# An antibody Fv against a bacterial UPF0033 protein, side chain by side chain

The starting design is an antibody Fv that sits across the helices and an adjoining loop of a bacterial UPF0033 domain-containing protein.

Target: MKADKTLDIKGQVCPYTFVRSKLAIEKMSLGEVLEIITDHRPASENVPKSMENEGQKVLKIEQTAEKEWRILVRKDREKKK

Starting design: VH: QVQLQESGPGLVKPSETLSLTCTVSGFSMSDYLLHWVRQAPGKGLEWLGVINYLGQTTYNTPFTSRLTISVDTSKNQFSLKLSSVTAADTAVYYCARSLIDNLDHWGQGTLVTVSS VL: EIVLTQSPDFQSVTPKEKVTITCRASQSVGTNLHWYQQKPDQSPKLLIKHASTLESGIPSRFSGSGSGTDFTLTINSLEAEDAATYYCQQHDGKTLTFGQGTKLEIK

Predicted structure:
């Protein structure tokens, strides 16, 4: 599965992990896929949940190394207002 | 028209819990991070922690055992509780917001004195 | 933790002169360094973001420069209302820290 954009947020913790992910996907077009790379284990759970709360579609959550996760999110909703 | 306003008791007894509320207007809490910063009299600025509208937090390391930050989006409020206070916790407490990295709007601040 | 050290701690300055304040970070912060002005009995106000970007509504006599570990705030023709304490601030993706402050007074 290929992504249209990659956001590397290694070294960051919540809530910064989510806010950067949200701002990145807001700049994308509907149907595009954002790849998010994090080394913060709480973000591997919180960012997907927060994205679905915002109306986006989590396609995949994958641990790619001992302290690294790859999250794929499709933009399914435009920002309100 | 962006506003943040701190409120709460100005006097707290030692060993008790300091409790403050910040009421926000002119922006959506879902778009910004919300911070508490304090300043002891005659001293510099000290960051306490941050919360988002989902209740996700990070606290400055010295405060992790005593600090709780909470949010109530239905009231446009977020709050601070600092337990087991001493005279060292006497300060002006500010709420502030950020998009990400910098604090672009601040409340007016409220002085909290810890005294018998 | 990243420590920000400002210089000088205090400076007495003459109107219309150029004033320079420095901030040194213990580790590189890239350009993620911001400046605030705090007048007596007031809240801090954001002046400069990301080392060199002037915040909307801030007079053009203020400017910032630097990257990595060494940063400078410049006031290019000091006015009386610029008497204040100035703070630098960084954010490293985890925590937010301030420098200790630089107080400017008018001679």

Numbering runs sequentially along each chain. Binder residues are marked VH or VL, and all others belong to the target.

At the center, VH Leu33 and VH Val50 cover the target's Pro15 and Tyr16, while VL CDR3 holds the loop at Val13. VH CDR2 reaches Phe18, Ser50 and Glu54. Salt bridges join VH Asp31 to Lys79 and VH Asp101 to Arg20.

All structures and changes in binding here come from computation, not measurement.

## VH CDR1, VH CDR2 and VL CDR3

Problem: What does VH D31Y do at a charged contact?

Solution: It ranks lower than the start. The tyrosine lies against Lys22 and hydrogen-bonds to Glu26, but this apparently does not repay the lost salt bridge to Lys79.

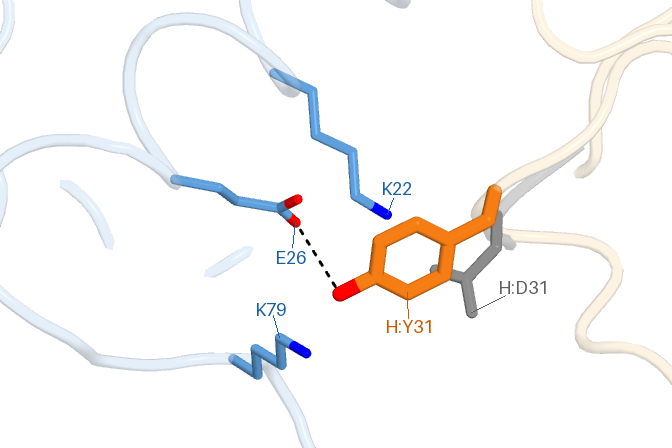
VH D31Y near target Lys22, Glu26 and Lys79, with the old side chain gray, the new one orange and target residues blue. Each close-up shows one of several predicted models, with close polar atoms joined by dashes; a bond that most other predictions lack is treated as absent in the text.

Problem: How do VH L54N and VL G93Y fare together?

Solution: The calculation disfavors them. VH Asn54 trades leucine's packing against Phe18 and Ser50 for a hydrogen bond to Ser50. VL Tyr93 adds contact with Gln12, Tyr16 and Arg20, while VH Asp101 loses its salt bridge. Either mutation could be responsible.

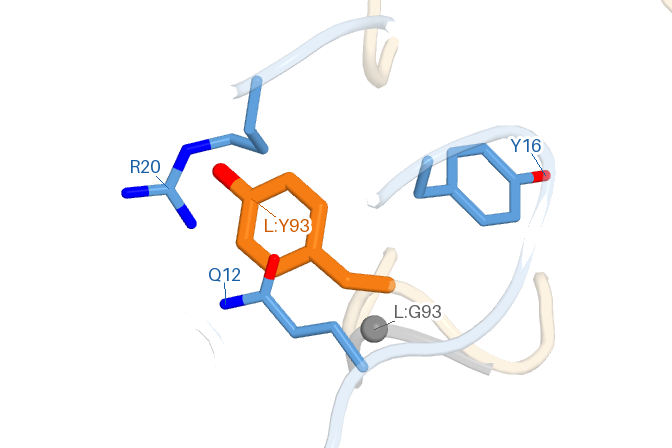
VL G93Y beside target Gln12, Tyr16 and Arg20.

Problem: What happens with VL H91V?

Solution: This variant ranks higher and becomes the parent sequence, on which further mutations are made. Both side chains rest against Tyr16, so the contacts alone do not explain the gain. A smaller residue may fit more easily beside that ring.

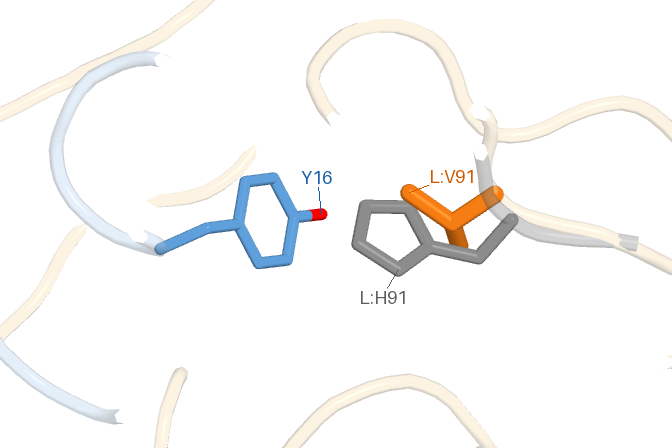
VL H91V beside target Tyr16.

## Around target Val13, Pro15 and Tyr16

Problem: What comes of pairing VH V50Y with VL V91M?

Solution: The pair ranks far lower, and the model cannot place the binder reliably. Both valines touch Tyr16 in the parent sequence, so larger replacements may crowd the center.

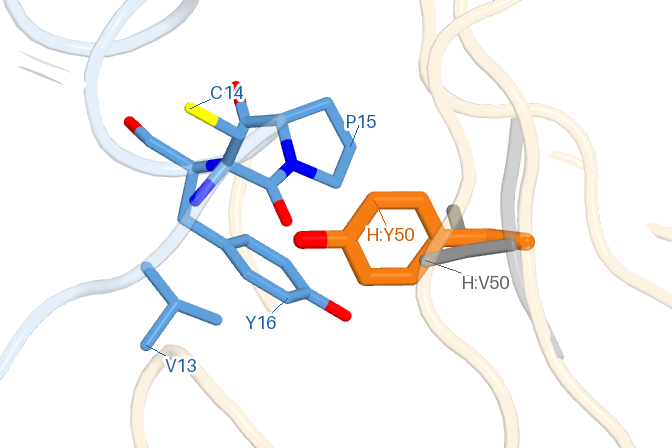
VH V50Y laid onto the parent pose, with target Val13, Cys14, Pro15 and Tyr16.

Problem: How do the conservative mutations VH L33I and VH V50L compare?

Solution: They are strongly disfavored. VH Leu50 still meets Pro15 and Tyr16, while VH Ile33 keeps Tyr16 and Val19 but loses Pro15. Both positions stay hydrophobic, which suggests that side-chain shape matters here.

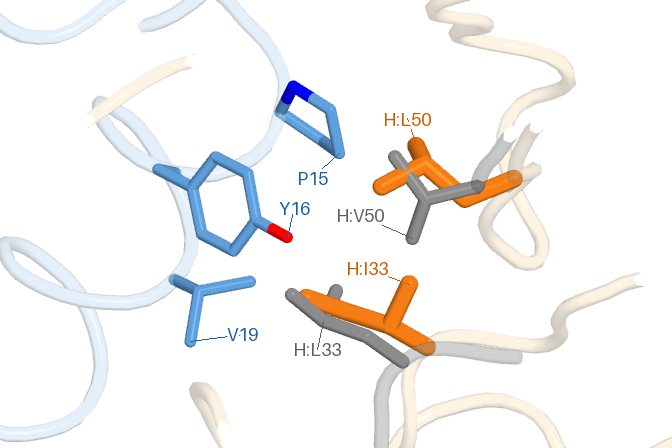
VH L33I and VH V50L around target Pro15, Tyr16 and Val19.

Problem: What is the effect of VL K94I?

Solution: It ranks far lower, with no dependable bound structure. VL Lys94 leans on Val13 in the parent sequence. Branched isoleucine may fit poorly where a flexible lysine lies, though the cause remains uncertain.

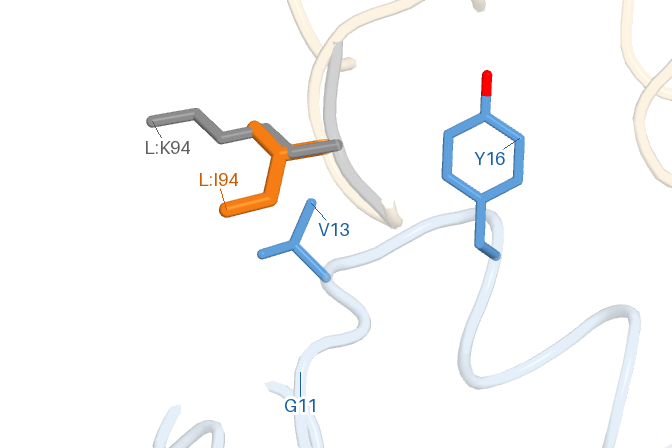
VL K94I laid onto the parent pose, with target Gly11, Val13 and Tyr16.

## The VH loops along the helices

Problem: Does trimming one carbon with VH I100V matter?

Solution: Yes, the variant ranks lower. Isoleucine reaches Leu23, whereas valine sits against Arg20 instead. Losing a match between two hydrophobic side chains is the likely cost.

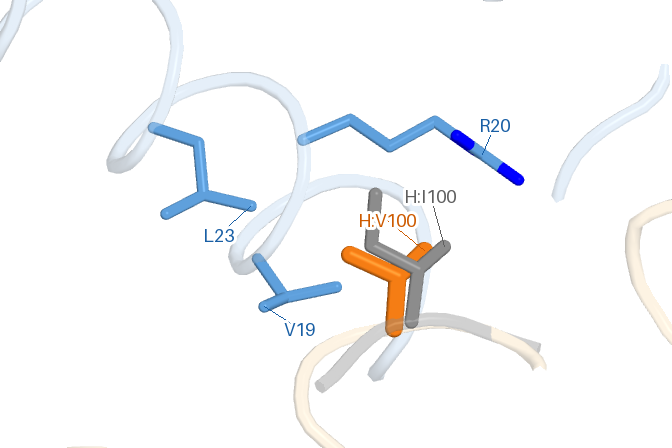
VH I100V near target Val19, Arg20 and Leu23.

Problem: Where does VH D31E with VH Y53N rank?

Solution: It falls far below the parent sequence, where VH Asp31 pairs with both Lys22 and Lys79. Glutamate keeps only Lys79, and VH Asn53 loses tyrosine's hydrogen bond to Glu54. VH Leu54 and VH Gln56 also lose contacts, suggesting a wider disturbance of the loop.

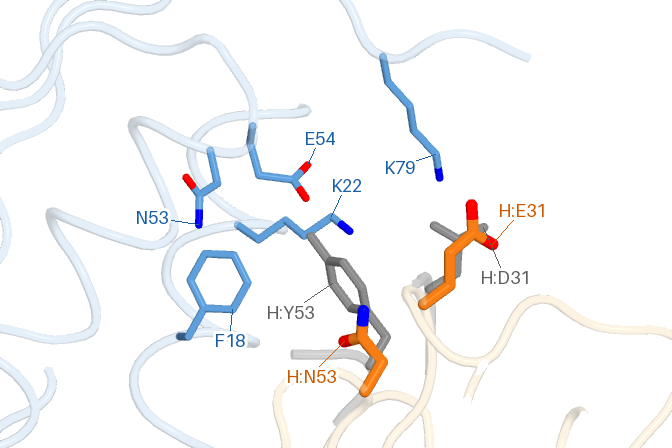
VH D31E and VH Y53N with target Phe18, Lys22, Glu54 and Lys79.

Problem: What about VH Y53F together with VH L54I?

Solution: The calculation strongly disfavors this pair. Phenylalanine lacks the hydroxyl to bond with Glu54, and isoleucine only grazes Ser50. VH Gln56 loses its hydrogen bond to Ser50 as well, so two modest changes seem to loosen the whole patch.

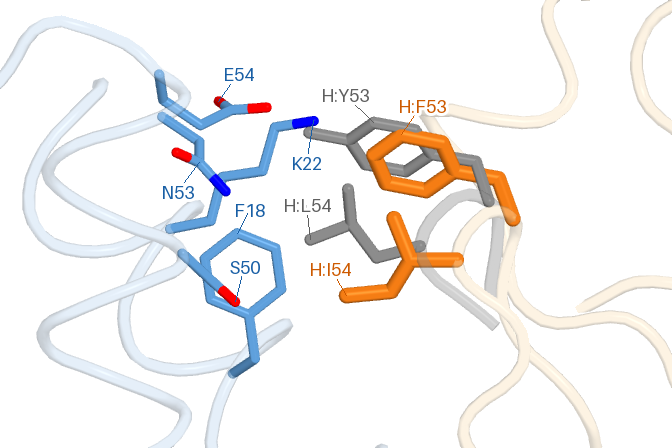
VH Y53F and VH L54I with target Phe18, Ser50 and Glu54.

Problem: What does adding a charge through VH N52D do?

Solution: The mutation is favored and joins the parent sequence. Aspartate touches Pro15 as asparagine does, and neighboring VH Tyr53 gains contact with Phe18. No new salt bridge appears, so the benefit may come from how the loop settles.

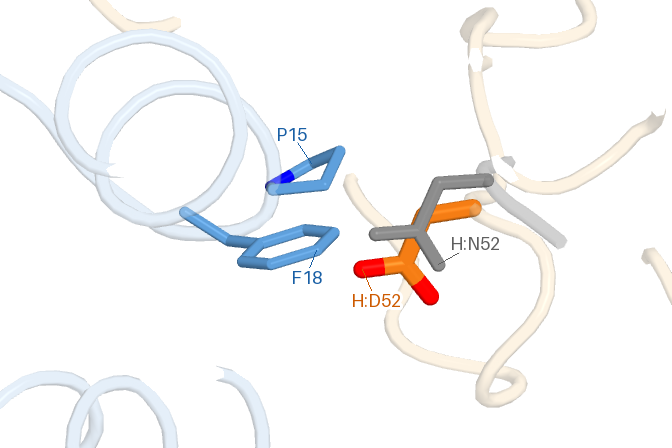
VH N52D near target Pro15 and Phe18.

Problem: How does VH V50Y behave alongside VH L99I?

Solution: This variant ranks far lower and yields no trustworthy pose. In the parent sequence, VH Val50 covers Pro15 and Tyr16, and VH Leu99 touches Leu23. Both variants carrying VH Tyr50 fare alike, which points to crowding, although neither tests it alone.

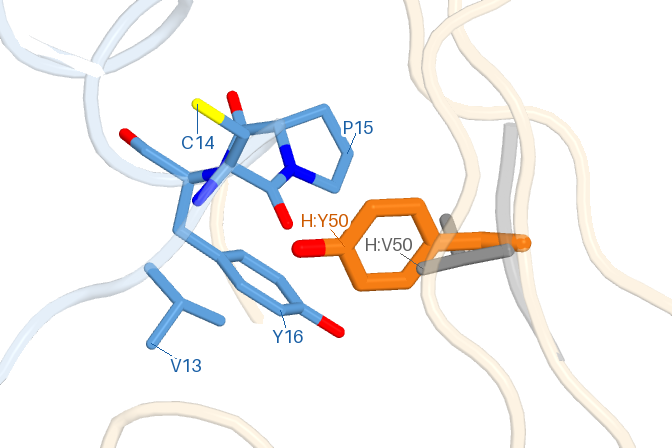
VH V50Y overlaid on the parent pose near target Val13, Cys14, Pro15 and Tyr16.

Problem: What follows from VH T58N?

Solution: The ranking is about level, and the parent sequence keeps threonine. That residue contacts Val13 and hydrogen-bonds to the Cys14 backbone, whereas asparagine only brushes this stretch. The contacts do not explain why the loss costs so little.

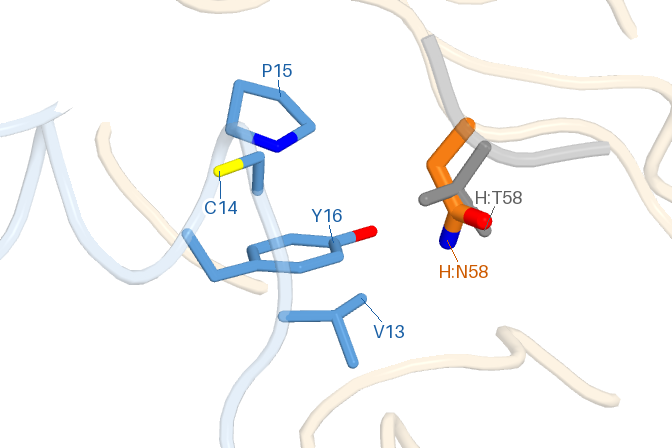
VH T58N beside target Val13, Cys14, Pro15 and Tyr16.

Problem: How does VH D31Y fare in the current parent sequence?

Solution: Again it ranks lower. Tyrosine now rests on Lys79 and hydrogen-bonds to the Lys80 backbone, but the salt bridge to Lys22 is gone. These lysines seem to prefer an acidic partner, even with the target's Glu26 nearby.

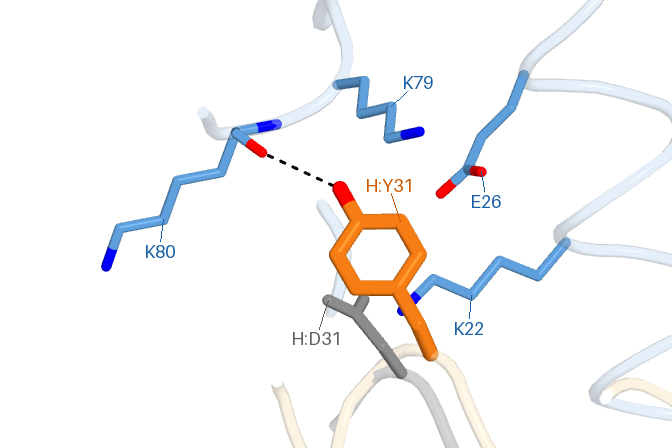
VH D31Y among target Lys22, Glu26, Lys79 and Lys80.

## Around target Tyr16, Arg20 and Glu54

Problem: What do VH L54Y and VL V91N do in combination?

Solution: They rank higher, and both enter the parent sequence. VH Tyr54 spreads over Phe18, Ser50, Asn53 and Glu54, taking over the hydrogen bond to Glu54 from VH Tyr53. VL Asn91 stays against Tyr16 and adds a hydrogen bond to it. Elsewhere, VL Lys94 gains Gly11, while VH Tyr53 loses Phe18 and VH Leu99 loses Leu23. Combining packing with hydrogen bonds plausibly helps, but neither mutation can be credited alone.

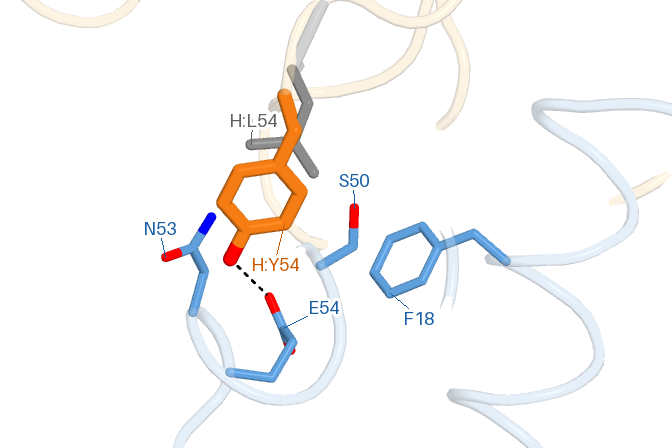
VH L54Y against target Phe18, Ser50, Asn53 and Glu54.

Problem: What happens when VH L33A accompanies VH D101W?

Solution: The variant is strongly disfavored, and its placement is unresolved. Alanine is probably too short to cover Pro15, Tyr16 and Val19 as leucine does, and tryptophan cannot form a salt bridge with Arg20.

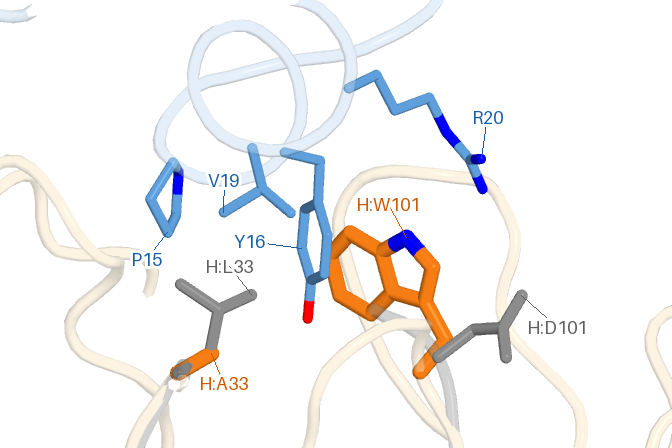
VH L33A and VH D101W laid onto the parent pose, with target Pro15, Tyr16, Val19 and Arg20.

Problem: What if VH D52N and VH Y54L restore two starting residues?

Solution: The result ranks far lower. VH Asn52 still meets Pro15, but VH Leu54 reaches only Phe18 and Ser50. VH Tyr53 regains its bond to Glu54, while VH Gln56 lets go of Asn46. This supports keeping VH Asp52 and VH Tyr54 together, without separating their contributions.

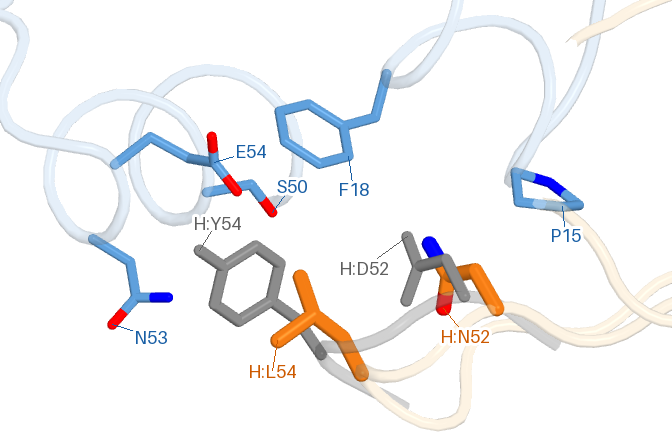
VH Y54L and VH D52N with target Pro15, Phe18, Ser50, Asn53 and Glu54.

## The whole interface

The best design carries VH N52D, VH L54Y and VL H91N. It ranks far higher than the start, and its interface is predicted with confidence.

Final design: VH: QVQLQESGPGLVKPSETLSLTCTVSGFSMSDYLLHWVRQAPGKGLEWLGVIDYYGQTTYNTPFTSRLTISVDTSKNQFSLKLSSVTAADTAVYYCARSLIDNLDHWGQGTLVTVSS VL: EIVLTQSPDFQSVTPKEKVTITCRASQSVGTNLHWYQQKPDQSPKLLIKHASTLESGIPSRFSGSGSGTDFTLTINSLEAEDAATYYCQQNDGKTLTFGQGTKLEIK

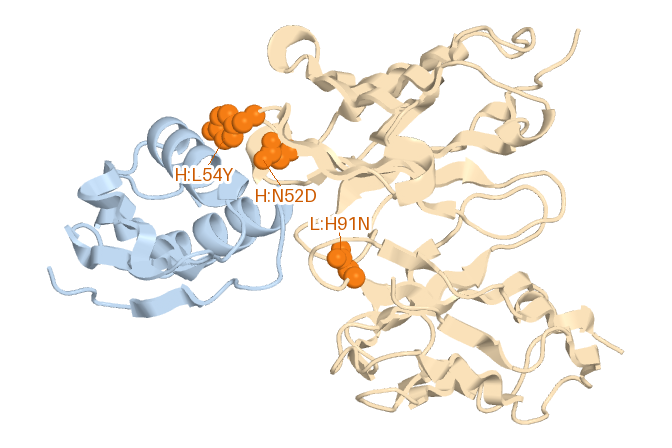
The final complex, with the target pale blue, the binder pale orange and side chains that differ from the start as orange spheres.

At the center, the predictions favor closely fitted hydrophobic residues, VH Leu33 and VH Val50, over Pro15 and Tyr16. Beside Tyr16 they favor a compact residue at VL 91: valine or, alongside VH Tyr54, a hydrogen-bonding asparagine. VL Lys94 is preferred to isoleucine against Val13, and VH Ile100 supplies the length to reach Leu23.

Around this center, they favor VH Asp52 near Pro15 and a hydrogen-bonding aromatic, VH Tyr54, between Phe18 and Glu54. Acidic residues suit the basic patches, with VH Asp31 facing Lys22 and Lys79 and VH Asp101 facing Arg20. VH 58 tolerates threonine or asparagine.

The predictions argue against bulkier or differently branched residues at the center, aromatics in place of salt bridges, and mutations that strip VH CDR2 of its contacts around Ser50 and Glu54.